# Side-chain requirements for a minibinder against a Pseudomonadaceae ATPase

The site on this ATPase from Pseudomonadaceae presents aromatic and aliphatic side chains on helices, bordered by charged and polar groups. A binder must cover the nonpolar surface without stranding a charge away from water. The structures and binding effects described here all come from computation, and none has been measured.

Target sequence, possibly a single domain: MKAETFDYLLEWTSDLHTIIADCLEQAITPDTDQRSRWLMEYVAGHERDIARKVDQFRAQAGKAESRTWLYEHIGEDLPPRARWELSFVGKDFNEINEQLFELHGQLIEVYTSMTGRAAIPAAAELMRNMLALEQGETRRLAEQCGRLQDL

Starting binder, 71 residues: DLRLPPGMSYREKVEELRRYIIESIEELEKEGGDPDKIEALIELLEMLKENAGSGNILLLFMVIDFVAPIL

This is the structural model for those sequences.
């Protein structure tokens, strides 16, 4: 798999984390119970921090130009990114928790698959570093969600 | 074009996406398209094959988001 494809995966990953954060924030209403509000606010901030870390990995890989080239080369009217049907509206604390960990587990599976497909040592190292990042951030999330669970 | 209506099961979505990618590869080959694009599409097909039963909807979204800009 080409280095340009891995850079696009990192962009896609950063966008995913930003979208998760946006969807969490959009689901908070005056009727949201306090514990669920704390969870959603914490996780939204956490997801934005992950997006920033992913962008830092991309900058270290030096591939921001490859992202721009890909979009410009394909055309001006790119189809919208596939709508990730992510909604936290009307969900209780446990439902939000389950959905978040399902999403993160699926993302970890994506990076596990991509790590196995990286033939170039530098690409394999990049994918292992991303897998470690996603696994570590998921553990941090689990610790904080556990604390909120006890409230 | 690619159509994945909401009532489509995970496996049906995988099969539809595979068919779309295969057709896209064939079109690129006929037109003498960029071999790097063809290689990327082939890798996406292999990922779909390996994950045909996984239920991993994020992997599907990742593939869809890769296919559109490649073409």
């Amino acid at each position: 798999m080409k280095a340009e494809t891995f850079d696009y995966l990192l962009e896609w990953t950063s966008d995913l984390h930003t979208i998760i954060a946006d969807c969490l924030e959009q689901a908070i209403t005056p009727d949201t119970d306090q514990r669920s509000r704390w969870l959603m606010e914490y996780v939204a901030g956490h997801e934005r921090d992950i997006a920033r870390k992913v962008d830092q990995f991309r900058a270290q890989a030096g591939k921001a130009e490859s992202r721009t080239w890909l979009y410009e080369h394909i055309g001006e009217d790119l189809p919208p990114r596939a709508r990730w049907e992510l909604s936290f509206v009307g969900k209780d604390f446990n439902e939000i928790n389950e959905q978040l960990f399902e999403l993160h587990g699926q993302l970890i599976e994506v990076y596990t698959s991509m790590t196995g497909r990286a033939a170039i040592p530098a690409a394999a190292e990049l994918m292992r570093n991303m897998l470690a990042l996603e696994q570590g951030e998921t553990r941090r999330l689990a610790e904080q969600c556990g604390r909120l669970q006890d409230l | 074009d690619l159509r994945l209506p909401p009532g489509m099961s995970y496996r049906e979505k995988v099969e539809e996406l595979r068919r779309y990618i295969i057709e896209s590869i064939e079109e690129l080959e006929k037109e003498g398209g960029d071999p790097d694009k063809i290689e990327a599409l082939i890798e996406l097909l292999e990922m779909l094959k390996e994950n045909a039963g996984s239920g991993n909807i994020l992997l599907l979204f990742m593939v869809i988001d890769f296919v559109a800009p490649i073409l």

Each step makes one or more swaps in the binder and is compared with the reference, the best design up to that point.

## Helix 3 and the target's aromatic residues

Step 1 makes the swap F61D in helix 3, where the phenylalanine rests against target W84. The swap is predicted to impair binding severely, and no reliable pose emerges. A short carboxylate is probably a poor neighbour for the indole ring, being costly to strip of water. The starting design remains the reference.

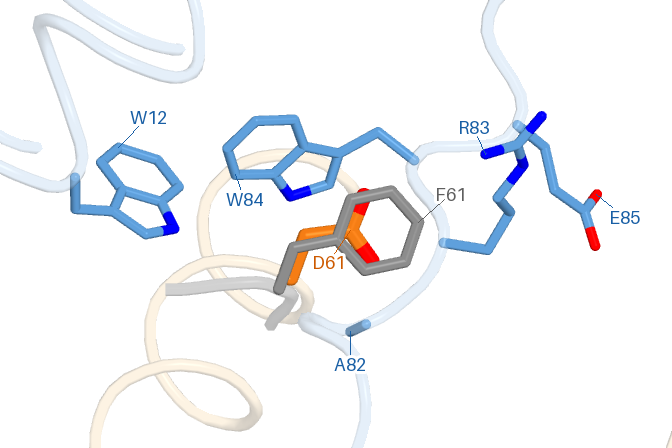
F61D, overlaid on the reference pose near target W12, W84 and E85, with the old side chain gray, the new one orange and target residues blue. Here and below, any dashes link polar atoms that lie close in one sampled model; the description keeps to bonds found in a majority of the models.

Step 2 combines V14M, E46D, L58I and V67T. Binder L58 sits among target L16, L103, Q106 and L107, E46 grazes target R117, and the other two lack stable contacts. The set is predicted to improve binding and becomes the reference. The binder shifts, and I58 keeps the old contacts while adding target W12. Binder K13 pairs with target E85, the I57 backbone hydrogen-bonds to target Q106, and F66 reaches target W12. Isoleucine's branching may suit this hydrophobic pocket, although no swap is isolated.

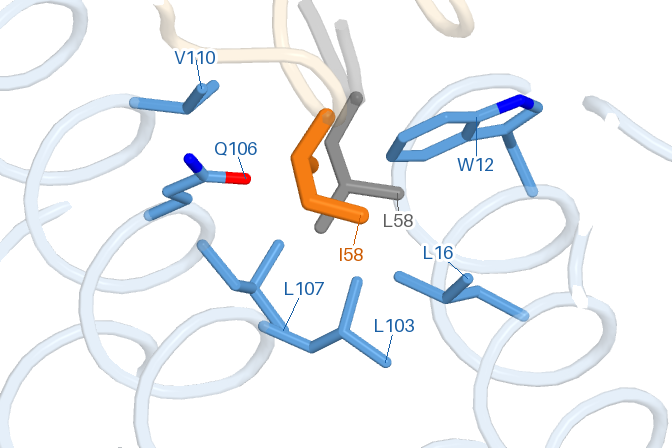
L58I among target W12, L16, L103, Q106 and L107.

Step 3 introduces D34L, A40L, F61K and D65E. The first two positions have no lasting hold on the target. Binder F61 touches target W84, while D65 hydrogen-bonds to target Y8, W12 and W84 and lies against R81. Together the swaps are predicted to impair binding greatly, leaving the pose uncertain. A charge at 61 may again be unwelcome, or the longer glutamate may overshoot its partners.

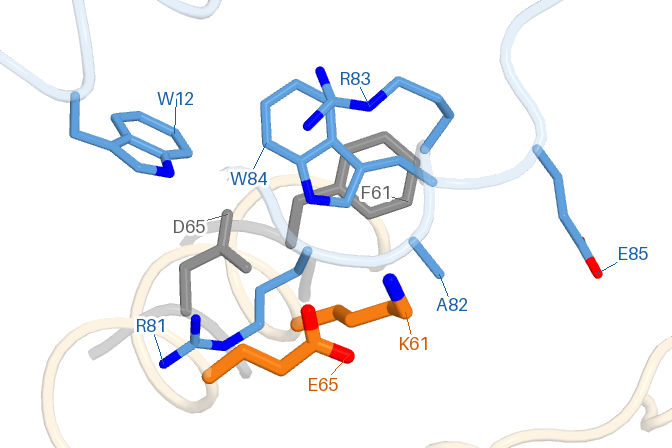
D65E and F61K, overlaid on the reference pose near target W12, R81 and W84.

In step 4, P69H replaces a helix 3 proline that contacts target Y8 and L78. This is predicted to impair binding and is dropped. Histidine retains only target Y8, and the binder moves, losing its K13 salt bridge and the backbone hydrogen bonds from G55 to target Q106 and from D65 to target Y8. In this background the larger ring may displace the helix.

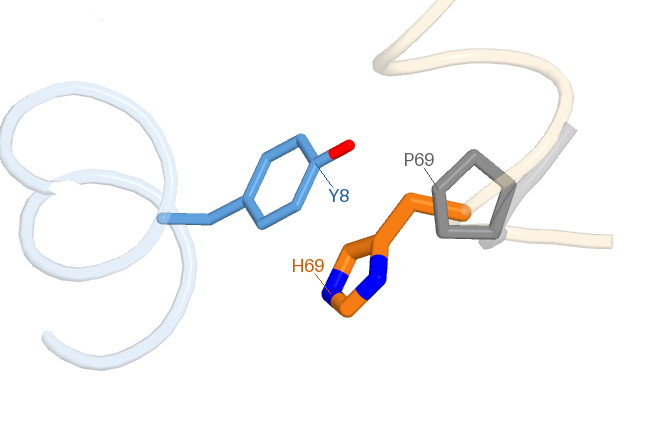
P69H beside target Y8, with the old binder overlaid on the new pose.

## Helices 2 and 3, from centre to rim

Step 5 brings P5I, E43R and M62L. Binder P5 brushes target E85, E43 contacts target M1 and pairs with R117, and M62 covers target L9 and W12. Predicted binding is essentially unchanged, so the reference stands. I5 has no stable partner, R43 lies against target W69, and L62 keeps only target W12. The lost salt bridge appears dispensable, unless another change offsets it.

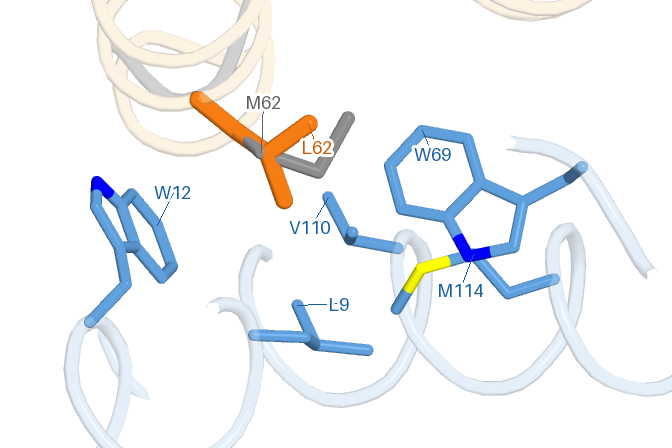
M62L near target L9, W12, V110 and M114.

Step 6 makes D36M, K37H and I70N. Binder D36 has no persistent contact in this reference, while K37 and I70 only skim target H73 and Y71, respectively. The combination is predicted to impair binding sharply and yields no dependable pose. Such marginal contacts do not explain the loss.

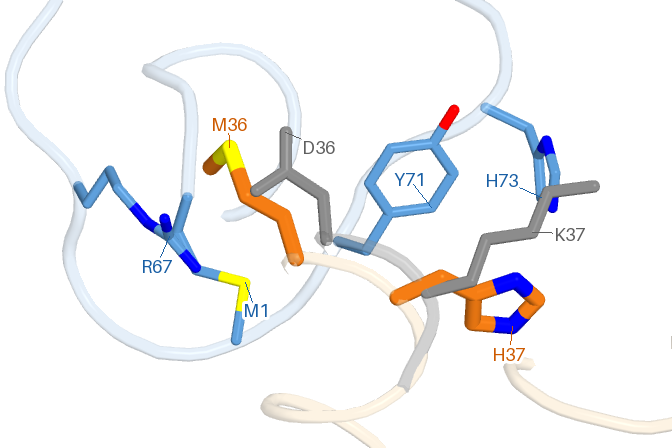
D36M and K37H, overlaid on the reference pose near target M1, Y71 and H73.

Step 7 changes only the binder residue that skims target Y71, with I70W. Here too the swap is predicted to impair binding heavily, with no credible placement. Tryptophan may be too bulky for this edge, and since the asparagine variant also fares badly, isoleucine could matter to the binder's own packing.

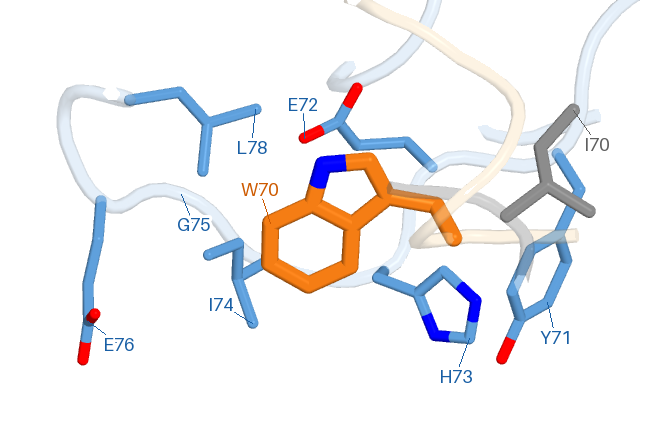
I70W, overlaid on the reference pose beside target Y71, H73 and I74.

Step 8 joins M47S, I58L, D65Q and P69N. Binder M47 lies over target M114 and R117, I58 fills the pocket by target L103, D65 bonds to the target's aromatic residues, and P69 meets target Y8 and L78. The swaps are predicted to impair binding drastically, and the pose is unresolved. Losing nonpolar surface at 47 and 69 while altering the hydrogen bonding at 65 is a plausible cause, but the effects cannot be separated.

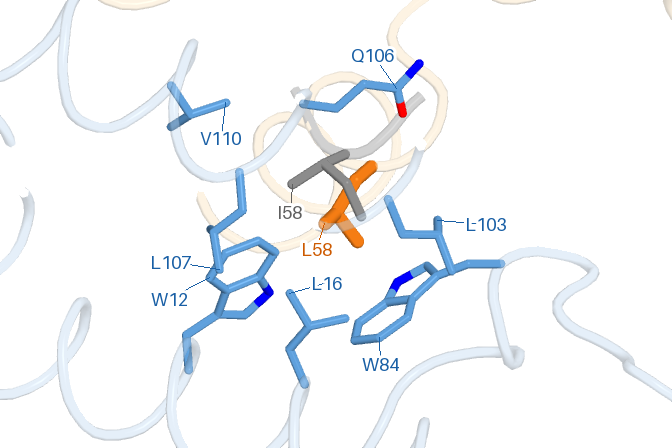
I58L, overlaid on the reference pose among target W12, L16, L103 and L107.

## The surface around target W12

In step 9, M62F replaces the methionine covering target L9 and W12. The swap is predicted to improve binding and enters the reference. Phenylalanine keeps both partners and extends to target V110 and M114, while binder I64 gains target A82. A broad, rigid ring probably fills the space between the target helices better than methionine or leucine does.

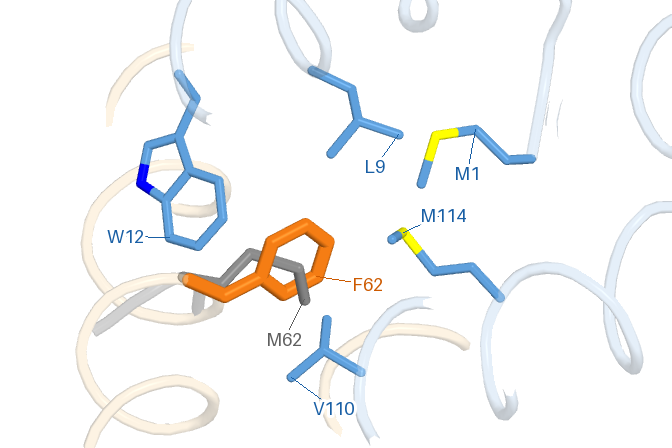
M62F among target L9, W12, V110 and M114.

Step 10 makes F61Q, at a ring that now contacts target W84 and L86. The change is about neutral for predicted binding and is not retained. Glutamine still lies against target W84, which binder I58 also reaches, although the I64 contact and the hydrogen bond from D65 to target W84 disappear. Set beside F61D, this suggests that a long, uncharged side chain can substitute for the ring.

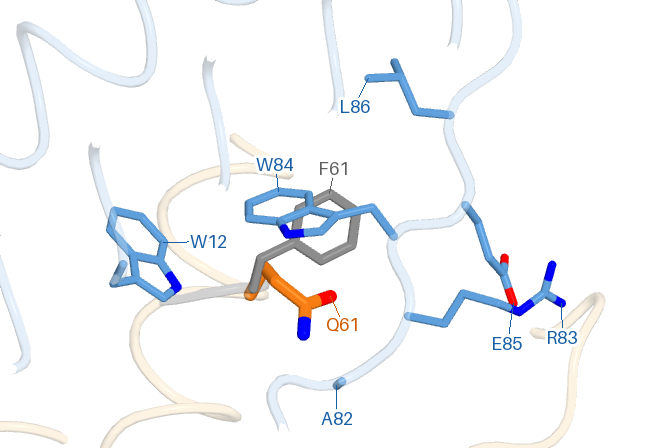
F61Q near target W12, W84 and L86.

Step 11 combines M47I, I58L, F61N and A68R. In the reference, binder M47 touches target R117, I58 occupies its pocket, F61 meets target W84 and L86, and A68 meets target P79. The set is predicted to impair binding and is discarded. L58 and R68 keep the same partners, I47 adds target W69, and N61 trades target L86 for A82. However, binder I57 and D65 lose hydrogen bonds to target Q106 and W84, respectively, and F66 leaves target W12. Helix 3 may therefore sit less snugly.

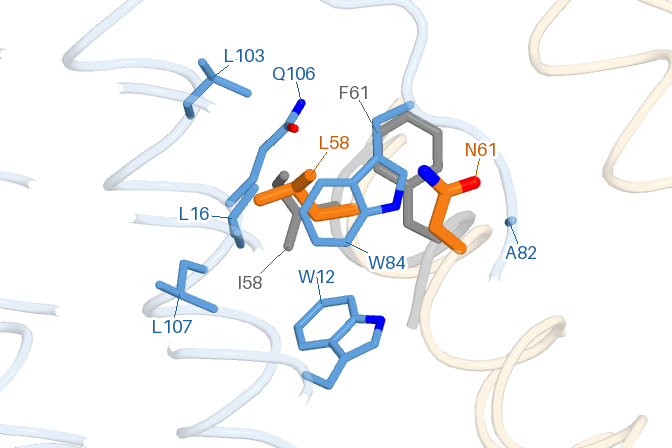
I58L and F61N near target W12, W84, L103 and Q106.

Step 12 introduces E39Q, L59V, F62T and F66W. Binder E39 has no regular partner, L59 covers target V110, F62 spans target L9, W12, V110 and M114, and F66 rests on target Y8, L9 and W12. These swaps are predicted to impair binding profoundly, and no trustworthy pose results. Smaller residues at 59 and 62 could leave a cavity, while tryptophan could crowd position 66.

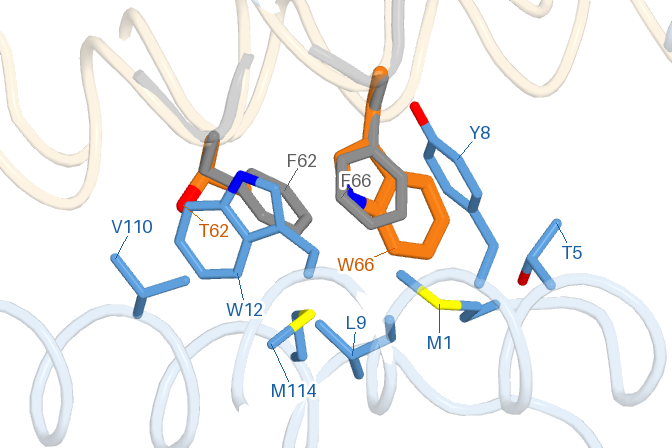
F66W and F62T, overlaid on the reference pose near target Y8, L9 and W12.

## Helix 2, between the target's N terminus and R117

Step 13 makes E43L, E50T and A68N. Binder E43 grazes target R117, E50 forms a salt bridge with it, and A68 touches target P79. The variant is predicted to impair binding strongly and has no well-defined pose. Removing both carboxylates may leave the arginine poorly compensated, though A68N could also contribute.

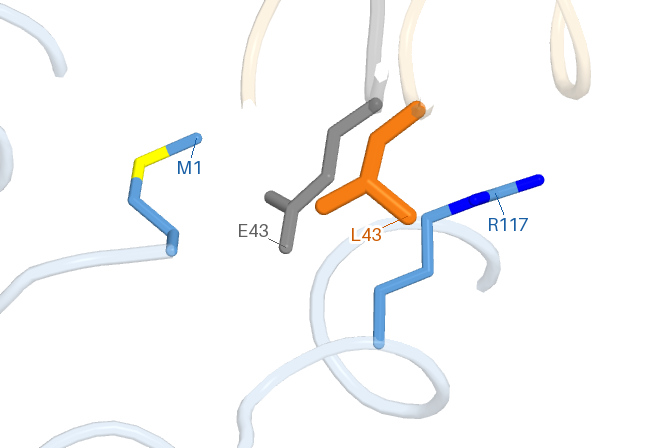
E43L, overlaid on the reference pose near target M1 and R117.

In step 14, A40E replaces an alanine with no stable target contact. It is predicted to impair binding by a wide margin and is set aside. The glutamate merely brushes target W69. Its charge may lack a partner in this pose, but so faint a contact says little about the size of the loss.

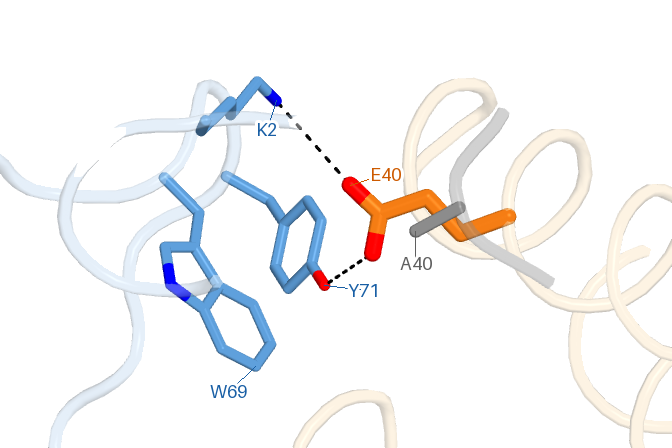
A40E near target K2, W69 and Y71.

Step 15 combines A40E, L44F and P69H. Neither binder A40 nor L44 engages the target consistently, and P69 contacts target Y8 and I74. Together they are predicted to improve binding, giving a new reference. The pose shifts, and E40 lies against target M1 and K2, hydrogen-bonding to the K2 backbone and to T5. F44 covers target M1 and T5, and H69 meets target Y8 and L70. Binder D36 and E43 also reach the target's N terminus, while F61, F62 and D65 lose contact with target W84, V110 and R81, respectively.

A40E and P69H are each predicted to impair binding alone, the latter in an earlier reference, so their value seems to depend on context. F44 may favor a pose that gives the glutamate partners, but L44F is not tested separately.

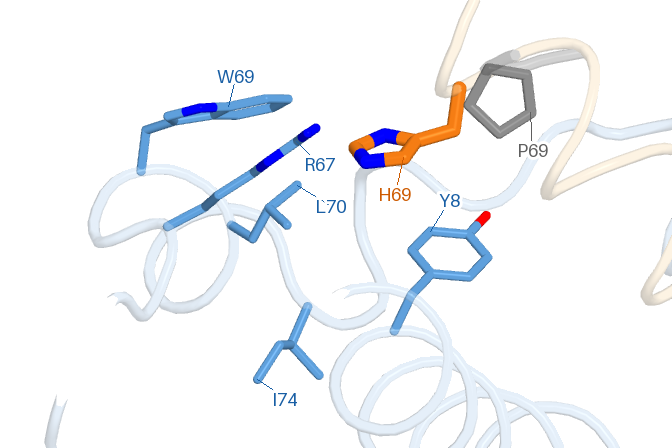
P69H near target Y8, L70 and I74.

Step 16 makes N51F, where the asparagine only just reaches target S113. This swap is predicted to improve binding and is carried forward. The ring lies against target E109 and S113, and binder E50 gains a hydrogen bond to target S113, while E43 loses its salt bridge to target R117. The larger nonpolar side chain likely covers helix surface that asparagine leaves exposed.

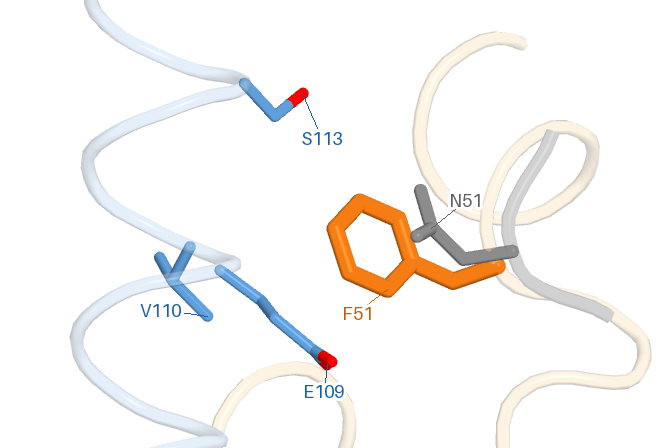
N51F beside target E109, V110 and S113.

Step 17 makes F51L, replacing the ring that rests on target E109 and S113. Predicted binding stays much the same, and the reference is kept. Leucine contacts target E109 and V110, binder M47 picks up target V110 and S113, and the E43 salt bridge returns. Nonpolar bulk thus seems to matter more here than aromaticity.

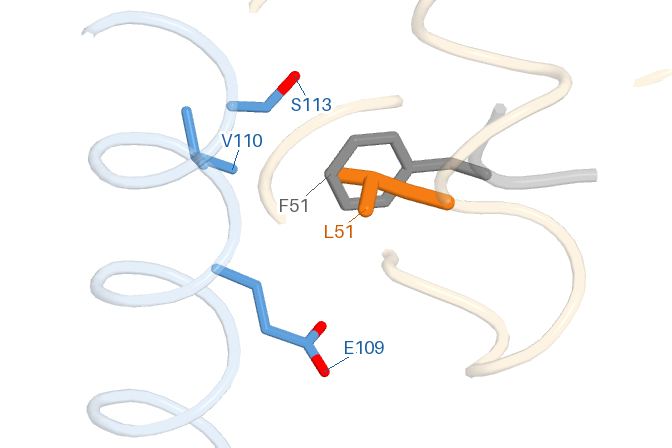
F51L beside target E109, V110 and S113.

## The assembled interface

The best design is that of step 16, carrying V14M, A40E, L44F, E46D, N51F, L58I, M62F, V67T and P69H. These swaps are predicted to improve binding greatly over the start, and the interface is modelled with confidence.

Final binder: DLRLPPGMSYREKMEELRRYIIESIEELEKEGGDPDKIEELIEFLDMLKEFAGSGNIILLFFVIDFTAHIL

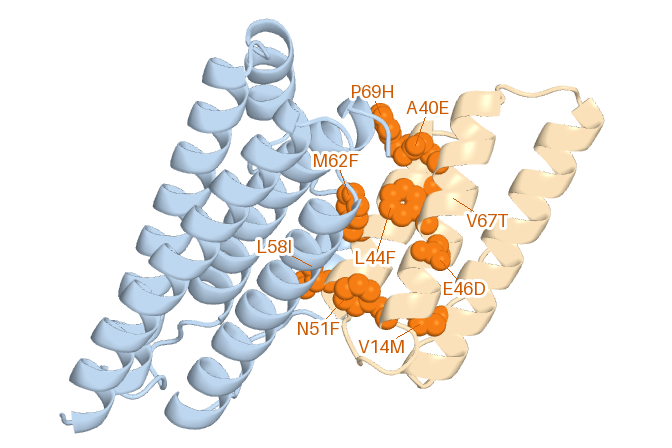
The final complex, with the target pale blue, the binder pale orange and side chains that differ from the start as orange spheres.

The predictions favor a hydrophobic helix 3 face, with I58 in the pocket of target L16, L103 and L107, L59 on target V110, and phenylalanines at 62 and 66 over the target helix bearing Y8, L9 and W12. Binder D65 hydrogen-bonds to target Y8 and W12, and the loop leading into helix 3 bonds to target Q106. Beside target W84, position 61 accepts phenylalanine or glutamine.

On helix 2, they favor phenylalanine or leucine at 51, with M47 and the acidic D46 and E50 around target R117. Binder E40 and F44 engage the target's N terminus and are favored as a set with H69. The predictions argue against aspartate at 61, tryptophan at 70, and E40 or H69 introduced alone. Less certainly, because the evidence comes from combined swaps, they discourage lysine at 61, threonine at 62, replacing D65 and removing the acids that face target R117.